Nanobody design against adenosylmethionine decarboxylase

Target, adenosylmethionine decarboxylase from the TACK group of archaea: MNSEIRPKEVQIIAELYDVTEKEILDSPELMRKFLLEVAGAASEGAFHVHVHEFEPYGLSGFLMTGDGYVAIHTWPEHCYATVNIVSFSNPEWPWTVYKVVAGLLKPRQQNAVEIKSGLDFS

Starting nanobody, numbered sequentially along the chain: QVQLQESGGGLVQPGGSLRLSCAASGRLEYVITSSWFRQAPGKEREFVAVAYWYRDLTFYADSVQGRFTVSRDDAKNTVYLQMNSLKPEDTAVYYCAISLAVDEDTASTYWGQGTQVTVSA

Folding the sequences together gives this model.
């Protein structure tokens, strides 16, 4: 197996069910703090967060870093969120961030998949 | 503007222990986290541990869980990584990092220069 092939992008796509820290899912202030806390586990640089509110419920939260990003979309009425975590550099970064996201939100059930892109430049 | 200085690295036998220190100076208001990363030759930088500055909350990489412990001395503005039951696989340069909120929407991460840990017979 050729272990030297390095993807251009690694993404985790995840679903979080029965999020027990449910106030985070519908408070822009708590979502912003959550994203800053996630960013605090990130390995690089300066980062910026943004939160968008939906009617009647739900948020989209965004964390931008120099080497990747996190997006979270919430359905507070279902205690449910989806998360995308993308790295353009360190392939370990999305899993590190996912561990932190799950640890802070404390879902009772979760599913996650990894997608590696940019492998076909042979 | 934060400066970090790691120390405490060295050569140790398998099963041994080391304690790394990370002395922080400069403006330390609004710290979010302190963290440790490591990088072995030819490998990507690897997460080791993160501790939240104002919460009793810590996460560890699976590979070090139960063997490594983070702590902090607030009087000295120093963060520690206690490394027990060391294995050859733990050989790496270890970096400390501190992330601070710059404003309500932004944060920055500052890094030390690293300290070498070598675990070999």
């Amino acid at each position: 197996m050729n272990s030297e092939i390095r993807p251009k992008e690694v993404q985790i796509i995840a679903e979080l069910y029965d999020v027990t820290e449910k106030e985070i899912l519908d408070s822009p202030e708590l979502m912003r703090k959550f994203l800053l806390e996630v960013a605090g586990a990130a390995s690089e640089g300066a980062f910026h967060v943004h939160v968008h509110e939906f009617e009647p419920y739900g948020l989209s939260g965004f964390l931008m870093t120099g080497d990747g990003y996190v997006a979270i979309h919430t359905w507070p009425e279902h205690c449910y969120a989806t998360v995308n975590i993308v790295s353009f550099s360190n392939p370990e970064w999305p899993w590190t961030v996912y561990k932190v996201v799950a640890g802070l939100l404390k879902p009772r059930q979760q599913n996650a998949v990894e997608i590696k892109s940019g492998l076909d430049f042979s | 503007q934060v400066q970090l200085q790691e120390s405490g690295g060295g050569l140790v036998q398998p099963g041994g222990s080391l304690r790394l220190s990370c002395a922080a100076s400069g403006r330390l208001e609004y710290v979010i986290t302190s963290s440790w990363f490591r990088q072995a030759p030819g490998k990507e930088r690897e997460f080791v541990a993160v501790a939240y500055w104002y919460r009793d909350l810590t996460f560890y990489a699976d590979s070090v869980q139960g063997r490594f412990t983070v702590s902090r001395d607030d009087a000295k503005n120093t963060v520690y990584l206690q490394m027990n039951s060391l294995k050859p696989e733990d050989t790496a340069v270890y970096y400390c990092a501190i992330s601070l909120a710059v404003d309500e929407d932004t944060a920055s991460t500052y890094w030390g220069q690293g300290t070498q840990v070598t675990v070999s017979a």

All structures and binding outcomes here are computational estimates, and none has been measured.

Round 1 applies F59W+S108R+T109L to the starting design, the first parent. F59 in CDR2 rests on target V100 and G103. In CDR3, S108 skims target G45 to F47, and T109 makes a backbone hydrogen bond with G45. The variant's predicted binding is greatly impaired, so the parent stays. W59 shifts from target V100 to K99, R108 finds little contact, and L109 trades the backbone bond for packing on target E44 and F47. With three substitutions together, the cost cannot be assigned to one.

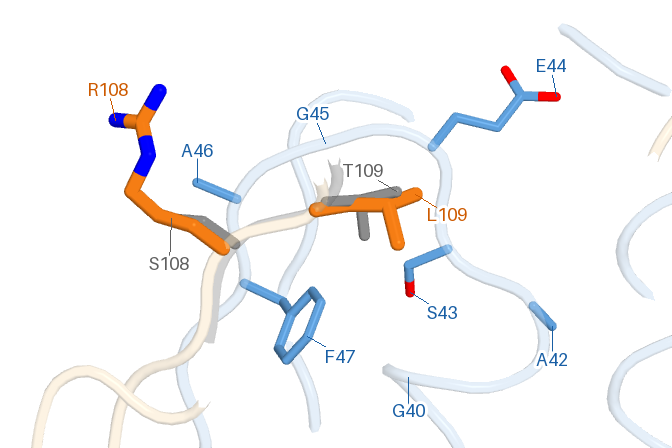
T109L and S108R beside target G45 to F47, with old side chains gray, new ones orange and target residues blue. Each close-up shows one of several predicted models, with close polar atoms joined by dashes; only those that persist from model to model count as bonds in the text.

Round 2 tests I32Y in CDR1, where the isoleucine lies against L36 and E37 of a target helix. Engineered into the parent, the substitution is predicted to loosen binding, and it is dropped. Y32 keeps both contacts and even bonds to the target L36 backbone, but binder S99 stops packing on target G40 and binder E44 leaves target P91. The larger ring may nudge the nanobody out of its seat.

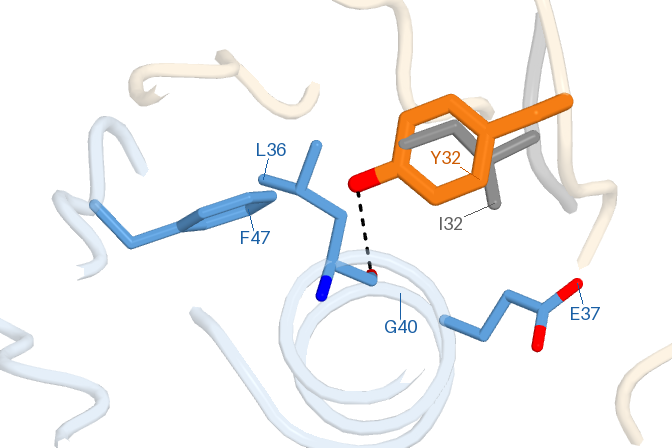
I32Y beside target L36 and E37.

Round 3 combines Y52F+S99N+S108L. Y52 in CDR2 touches target E37 and bonds to its backbone, S99 in CDR3 does the same with target G40, and S108 makes only glancing contact. If these are introduced, binding is expected to improve, and the variant becomes the parent. F52 gives up the hydrogen bond but reaches target V100 and L104, N99 packs on target F47, and L108 meets target A46. Binder S35 now bonds to the G40 backbone. Covering more nonpolar surface plausibly helps, though no substitution is isolated.

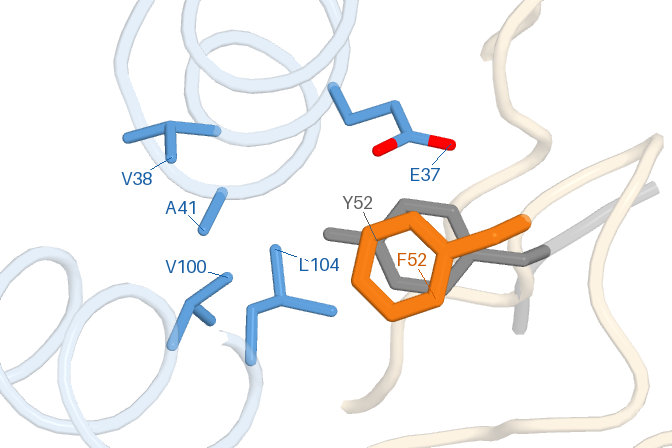
Y52F among target E37, V100 and L104.

Round 4 tries D105N in CDR3. The aspartate forms a salt bridge with target R32, and it both packs against target V49 and pairs with its backbone. Predicted binding is essentially unchanged, and the parent is kept. N105 loses the salt bridge but retains both V49 interactions, which suggests that the charge contributes little.

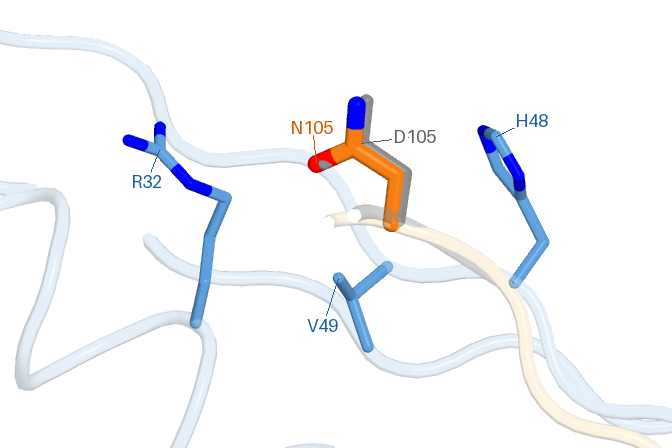
D105N with target R32, H48 and V49.

Round 5 makes I32N+T33Y+F59N. In CDR1, I32 and T33 cover target L36, E37 and G40, while F59 covers target V100, G103 and L104. In the parent background, the set is predicted to loosen binding sharply and is discarded. Both asparagines make only faint contact, Y33 keeps just G40, and binder F52 comes away from V100 and L104. Stripping nonpolar packing from two helical patches at once is the likely cost.

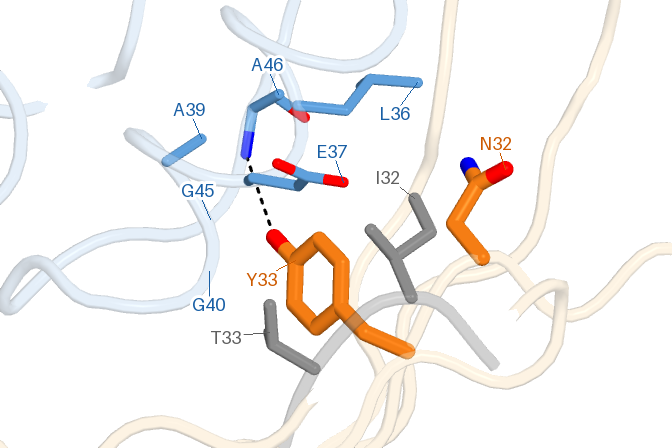
T33Y and I32N near target L36, E37 and G40.

Round 6 introduces V50A+N99Q+L108S. V50 in CDR2 touches target G40, N99 touches target F47, and L108 touches target A46. With these substitutions, binding is expected to weaken greatly, so the parent stands. A50 contacts target A41 instead, Q99 reaches G40 as well as F47, and S108 hardly engages. Binder S35 loses its bond to G40 and F52 loses target V100. Shrinking two side chains while lengthening another may upset the fit along the helix.

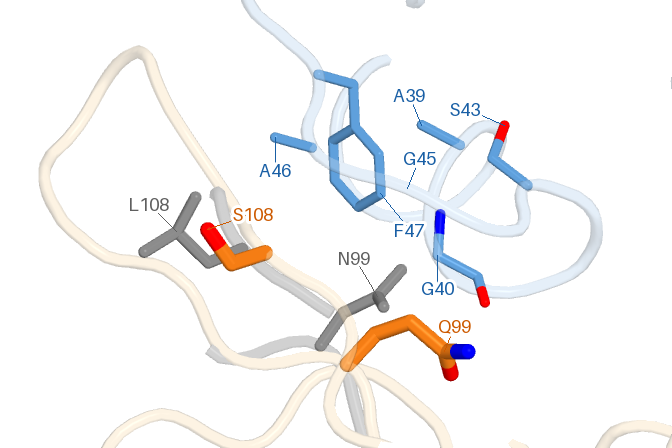
N99Q and L108S near target G40, A46 and F47.

Round 7 tests T109L alone. The threonine hydrogen-bonds to the backbone of G45, in a target loop. The variant's predicted binding is improved, and it becomes the parent. L109 gives up the G45 bonds and packs against target S43 and F47. Binder A107 gains contact with that same ring, framework F37 reaches target A42, and N99 bonds to the target L36 backbone. A medium-sized aliphatic side chain seems to fit well here. The loss in round 1 therefore probably came from the other substitutions or from the combination.

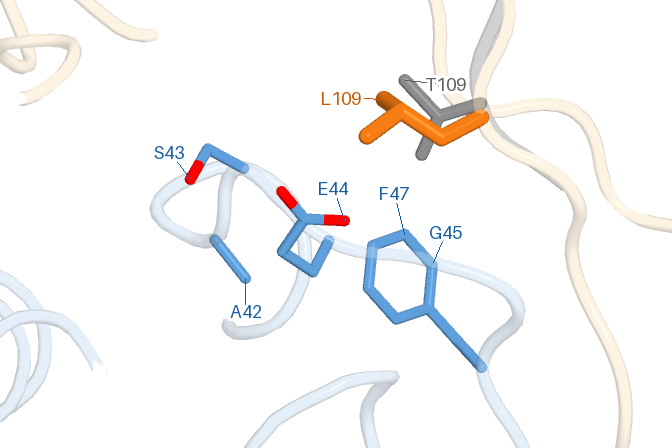
T109L beside target S43, G45 and F47.

Round 8 tries T106I in CDR3, where the threonine only brushes target L36, F47 and H48. Built into the parent, the substitution is predicted to preserve binding, and it is not adopted. I106 packs on H48 with no other change at the interface, so this position is probably peripheral.

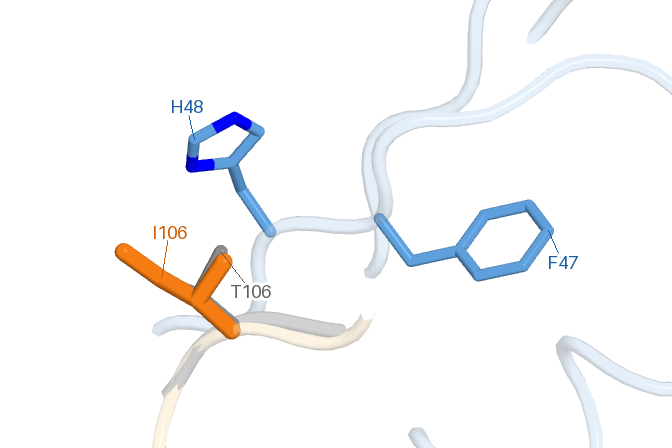
T106I next to target F47 and H48.

Round 9 combines F59I+N99W+T106L. F59 lies on target V100, G103 and L104, N99 bonds to the target L36 backbone and touches F47, and T106 has little contact. If these go in, binding is expected to weaken greatly, and the parent is retained. I59 covers only target K99 and V100, and L106 remains marginal. W99 keeps the hydrogen bond and adds target A39 and G40, but binder T33, S35 and F37 each lose an interaction. The indole may crowd the helix, although losing the ring at 59 could also matter.

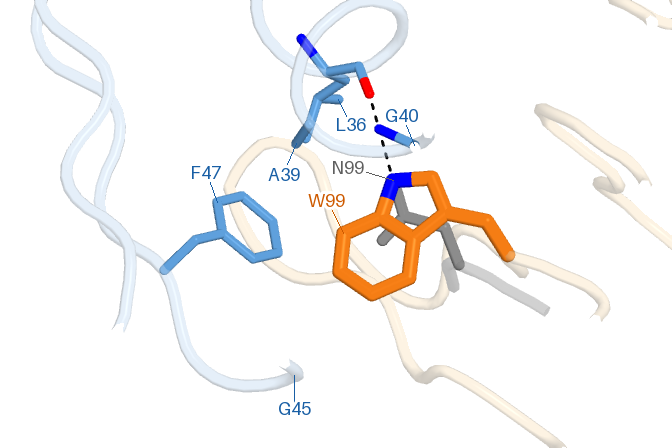
N99W with target L36, A39, G40 and F47.

Round 10 makes N99M+D105T+T106Q, all in CDR3. N99 links target L36 and F47, D105 holds target R32 and V49, and T106 skims H48. Predicted binding is severely impaired, and the variant is dropped. M99 packs on target A39, G40 and F47 without the hydrogen bond, T105 loses both the salt bridge and the backbone pairing, and Q106 adds little. Framework F37 and R45 also lose target contacts, which suggests that disturbing CDR3 shifts the whole nanobody.

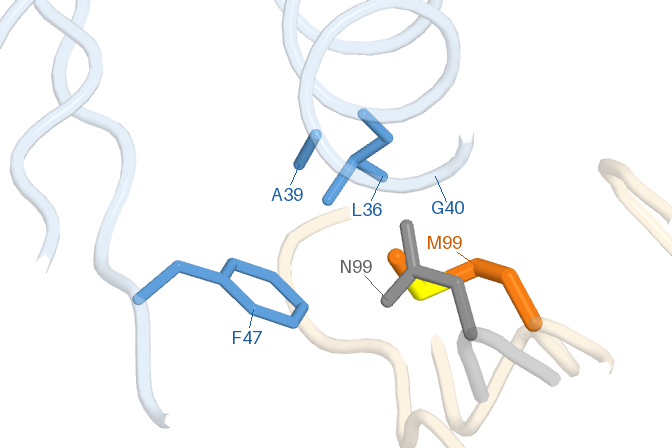
N99M with target L36, A39, G40 and F47.

Round 11 applies T33N+F52Y+Y54F. T33 touches target E37 and G40, F52 touches target E37, V100 and L104, and Y54 in CDR2 has no stable contact. Engineered into the parent, these are predicted to loosen binding greatly and are not kept. N33 and Y52 both bond to the E37 backbone, but N33 no longer packs, Y52 leaves V100 and L104, and F54 stays unengaged. As round 3 also suggests, nonpolar contact here may be worth more than hydrogen bonds.

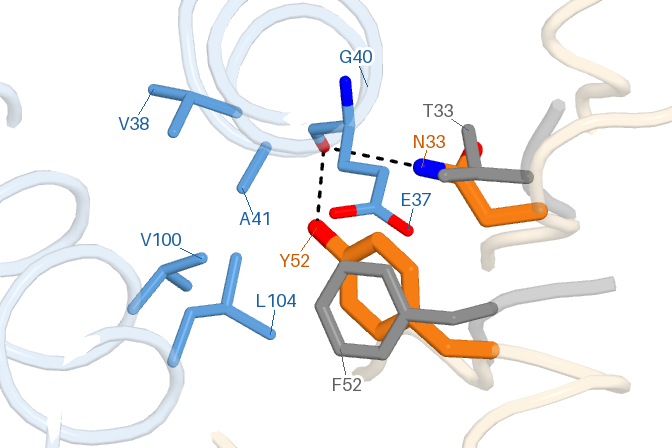
F52Y and T33N near target E37, G40, V100 and L104.

Round 12 tries D105Y+T106I+L109R. D105 engages target R32 and V49, T106 is barely involved, and L109 rests on target S43 and F47. With this set, binding is expected to stay about the same, so the parent remains. Y105 packs on R32 and keeps the V49 backbone pairing, while I106 touches target H48. R109 retains F47 and bonds to the backbone of target A39, G40 and A42. Arginine suits the free carbonyls at a helix end, which may make up for the leucine, though gains and losses among the three could cancel.

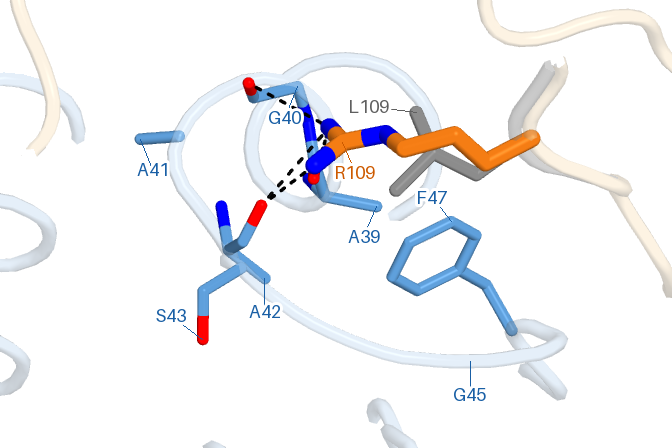
L109R with target A39, G40, A42 and F47.

Round 13 introduces I32D+T33I+D105T. The two CDR1 residues cover target L36, E37 and G40, and D105 holds target R32 and V49. The variant's predicted binding is greatly impaired, and it is set aside. D32 has no lasting contact, and I33 touches only E37. T105 loses the salt bridge but this time keeps the V49 pairing. Since that bridge seemed dispensable in round 4, suspicion falls on CDR1, where aspartate replaces a packing residue near the acidic E37.

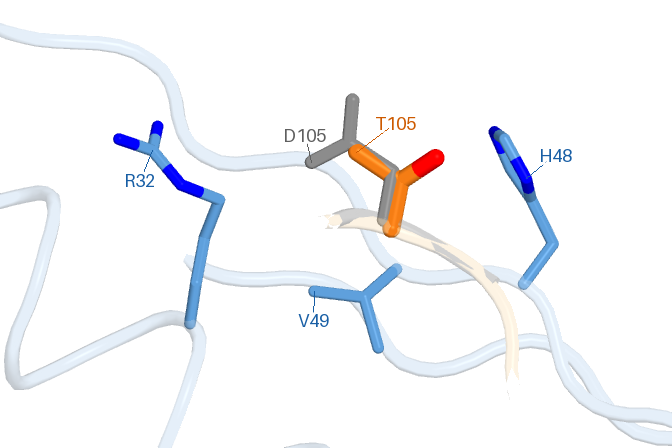
D105T with target R32, H48 and V49.

Round 14 tests L109F, replacing the leucine that lies against target S43 and F47. In the parent, this substitution is predicted to loosen binding, so leucine stays. F109 touches target G40, G45 and F47 and regains the G45 backbone bond, while binder A107 stops packing on F47. The contacts do not clearly explain the loss, though a rigid ring may fit less well than a flexible chain.

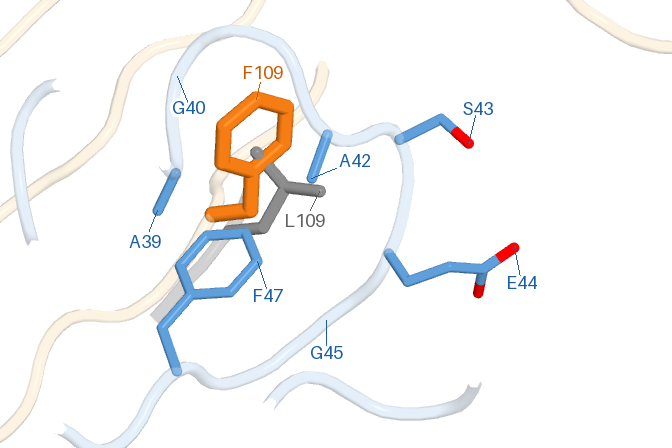
L109F among target G40, S43, G45 and F47.

Round 15 combines Y54E+N99I+A107K. Y54 has no steady partner, N99 links target L36 and F47, and A107 in CDR3 packs on F47 and pairs with its backbone. If these are introduced, binding is expected to weaken greatly, and the parent is kept. E54 gains a salt bridge with target K33, but I99 loses the L36 hydrogen bond and K107 loses the backbone pairing, although both still touch F47. Framework F37 also leaves target A42 and S43. The new bridge apparently cannot offset a disturbed CDR3.

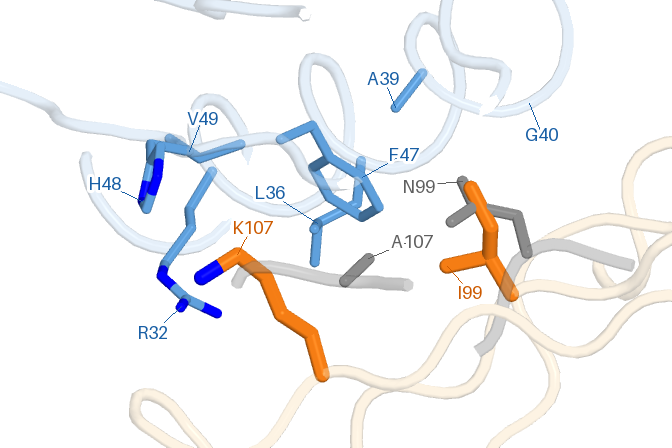
N99I and A107K around target L36, A39 and F47.

Round 16 tries A107S, at the alanine that contacts both the backbone and the side chain of target F47. Predicted binding is about unchanged, and the parent stays. S107 loses the packing but keeps the backbone hydrogen bond, suggesting that the bond is the more important of the two.

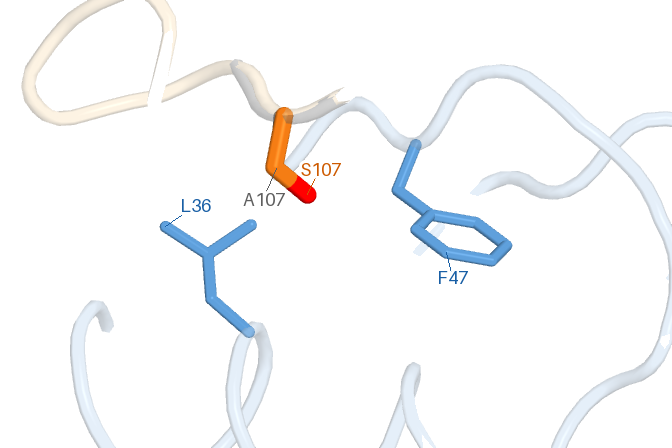
A107S beside target L36 and F47.

Round 17 makes A107D at the same alanine, paired with target F47. Engineered into the parent, it is predicted to loosen binding and is dropped. D107 only grazes target A46 and F47, its backbone bond is gone, and binder D105 also unpairs from target V49. A carboxylate is probably unwelcome by the aromatic ring and pulls CDR3 off the target strand.

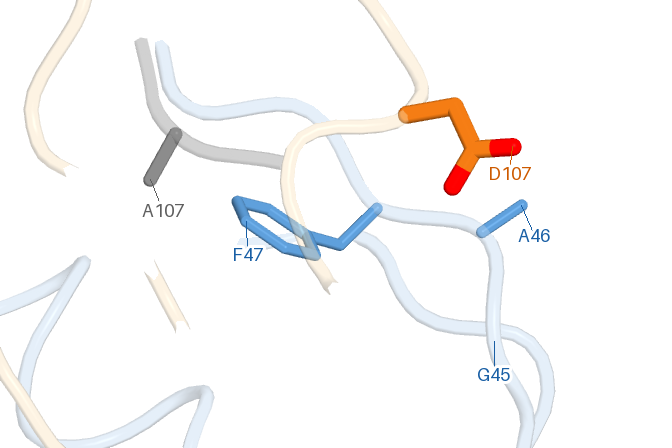
A107D near target G45, A46 and F47, with the old binder laid onto the new pose.

Round 18 tests L57A in CDR2, where the leucine just reaches target L104. With this substitution, binding is expected to stay about the same, and the parent is retained. A57 has no steady contact and nothing else changes, so the leucine probably contributes little.

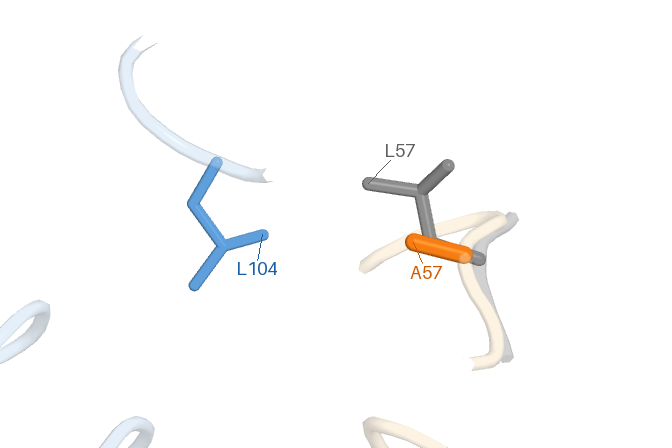
L57A near target L104.

The best design is the round 7 variant, carrying Y52F+S99N+S108L+T109L. It has a confidently modelled interface and is predicted to bind better than the start.

Final sequence: QVQLQESGGGLVQPGGSLRLSCAASGRLEYVITSSWFRQAPGKEREFVAVAFWYRDLTFYADSVQGRFTVSRDDAKNTVYLQMNSLKPEDTAVYYCAINLAVDEDTALLYWGQGTQVTVSA

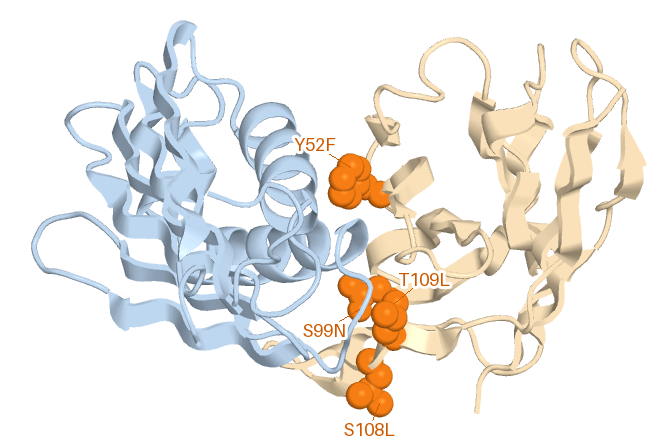
The final complex, with the target pale blue, the binder pale orange and side chains that differ from the start as orange spheres.

On this target, the predictions favor nonpolar packing on two helices together with backbone pairing along a strand. Binder I32 and T33 cover target L36, E37 and G40, and F52 and F59 cover the patch around target V100 and L104. Isoleucine does better than tyrosine at 32, while the support for T33 and the two phenylalanines comes only from combined substitutions. In CDR3, positions 105 and 107 pair with the backbone of target V49 and F47. Position 105 does not appear to need its charge, and 107 suits a small, uncharged residue. Leucine at 109, against target S43 and F47, is the only gain shown by a single substitution, and arginine is tolerated there in one combination. The predictions also favor keeping L108 and the compact, polar N99, since every set placing a longer or more hydrophobic residue at 99 fares far worse. Positions 57 and 106 appear more forgiving.

The predictions argue against aspartate at 107, phenylalanine at 109, and polar residues in place of the nonpolar ones on the helices. An added hydrogen bond or salt bridge does not reliably improve predicted binding when packing or strand pairing is lost alongside it.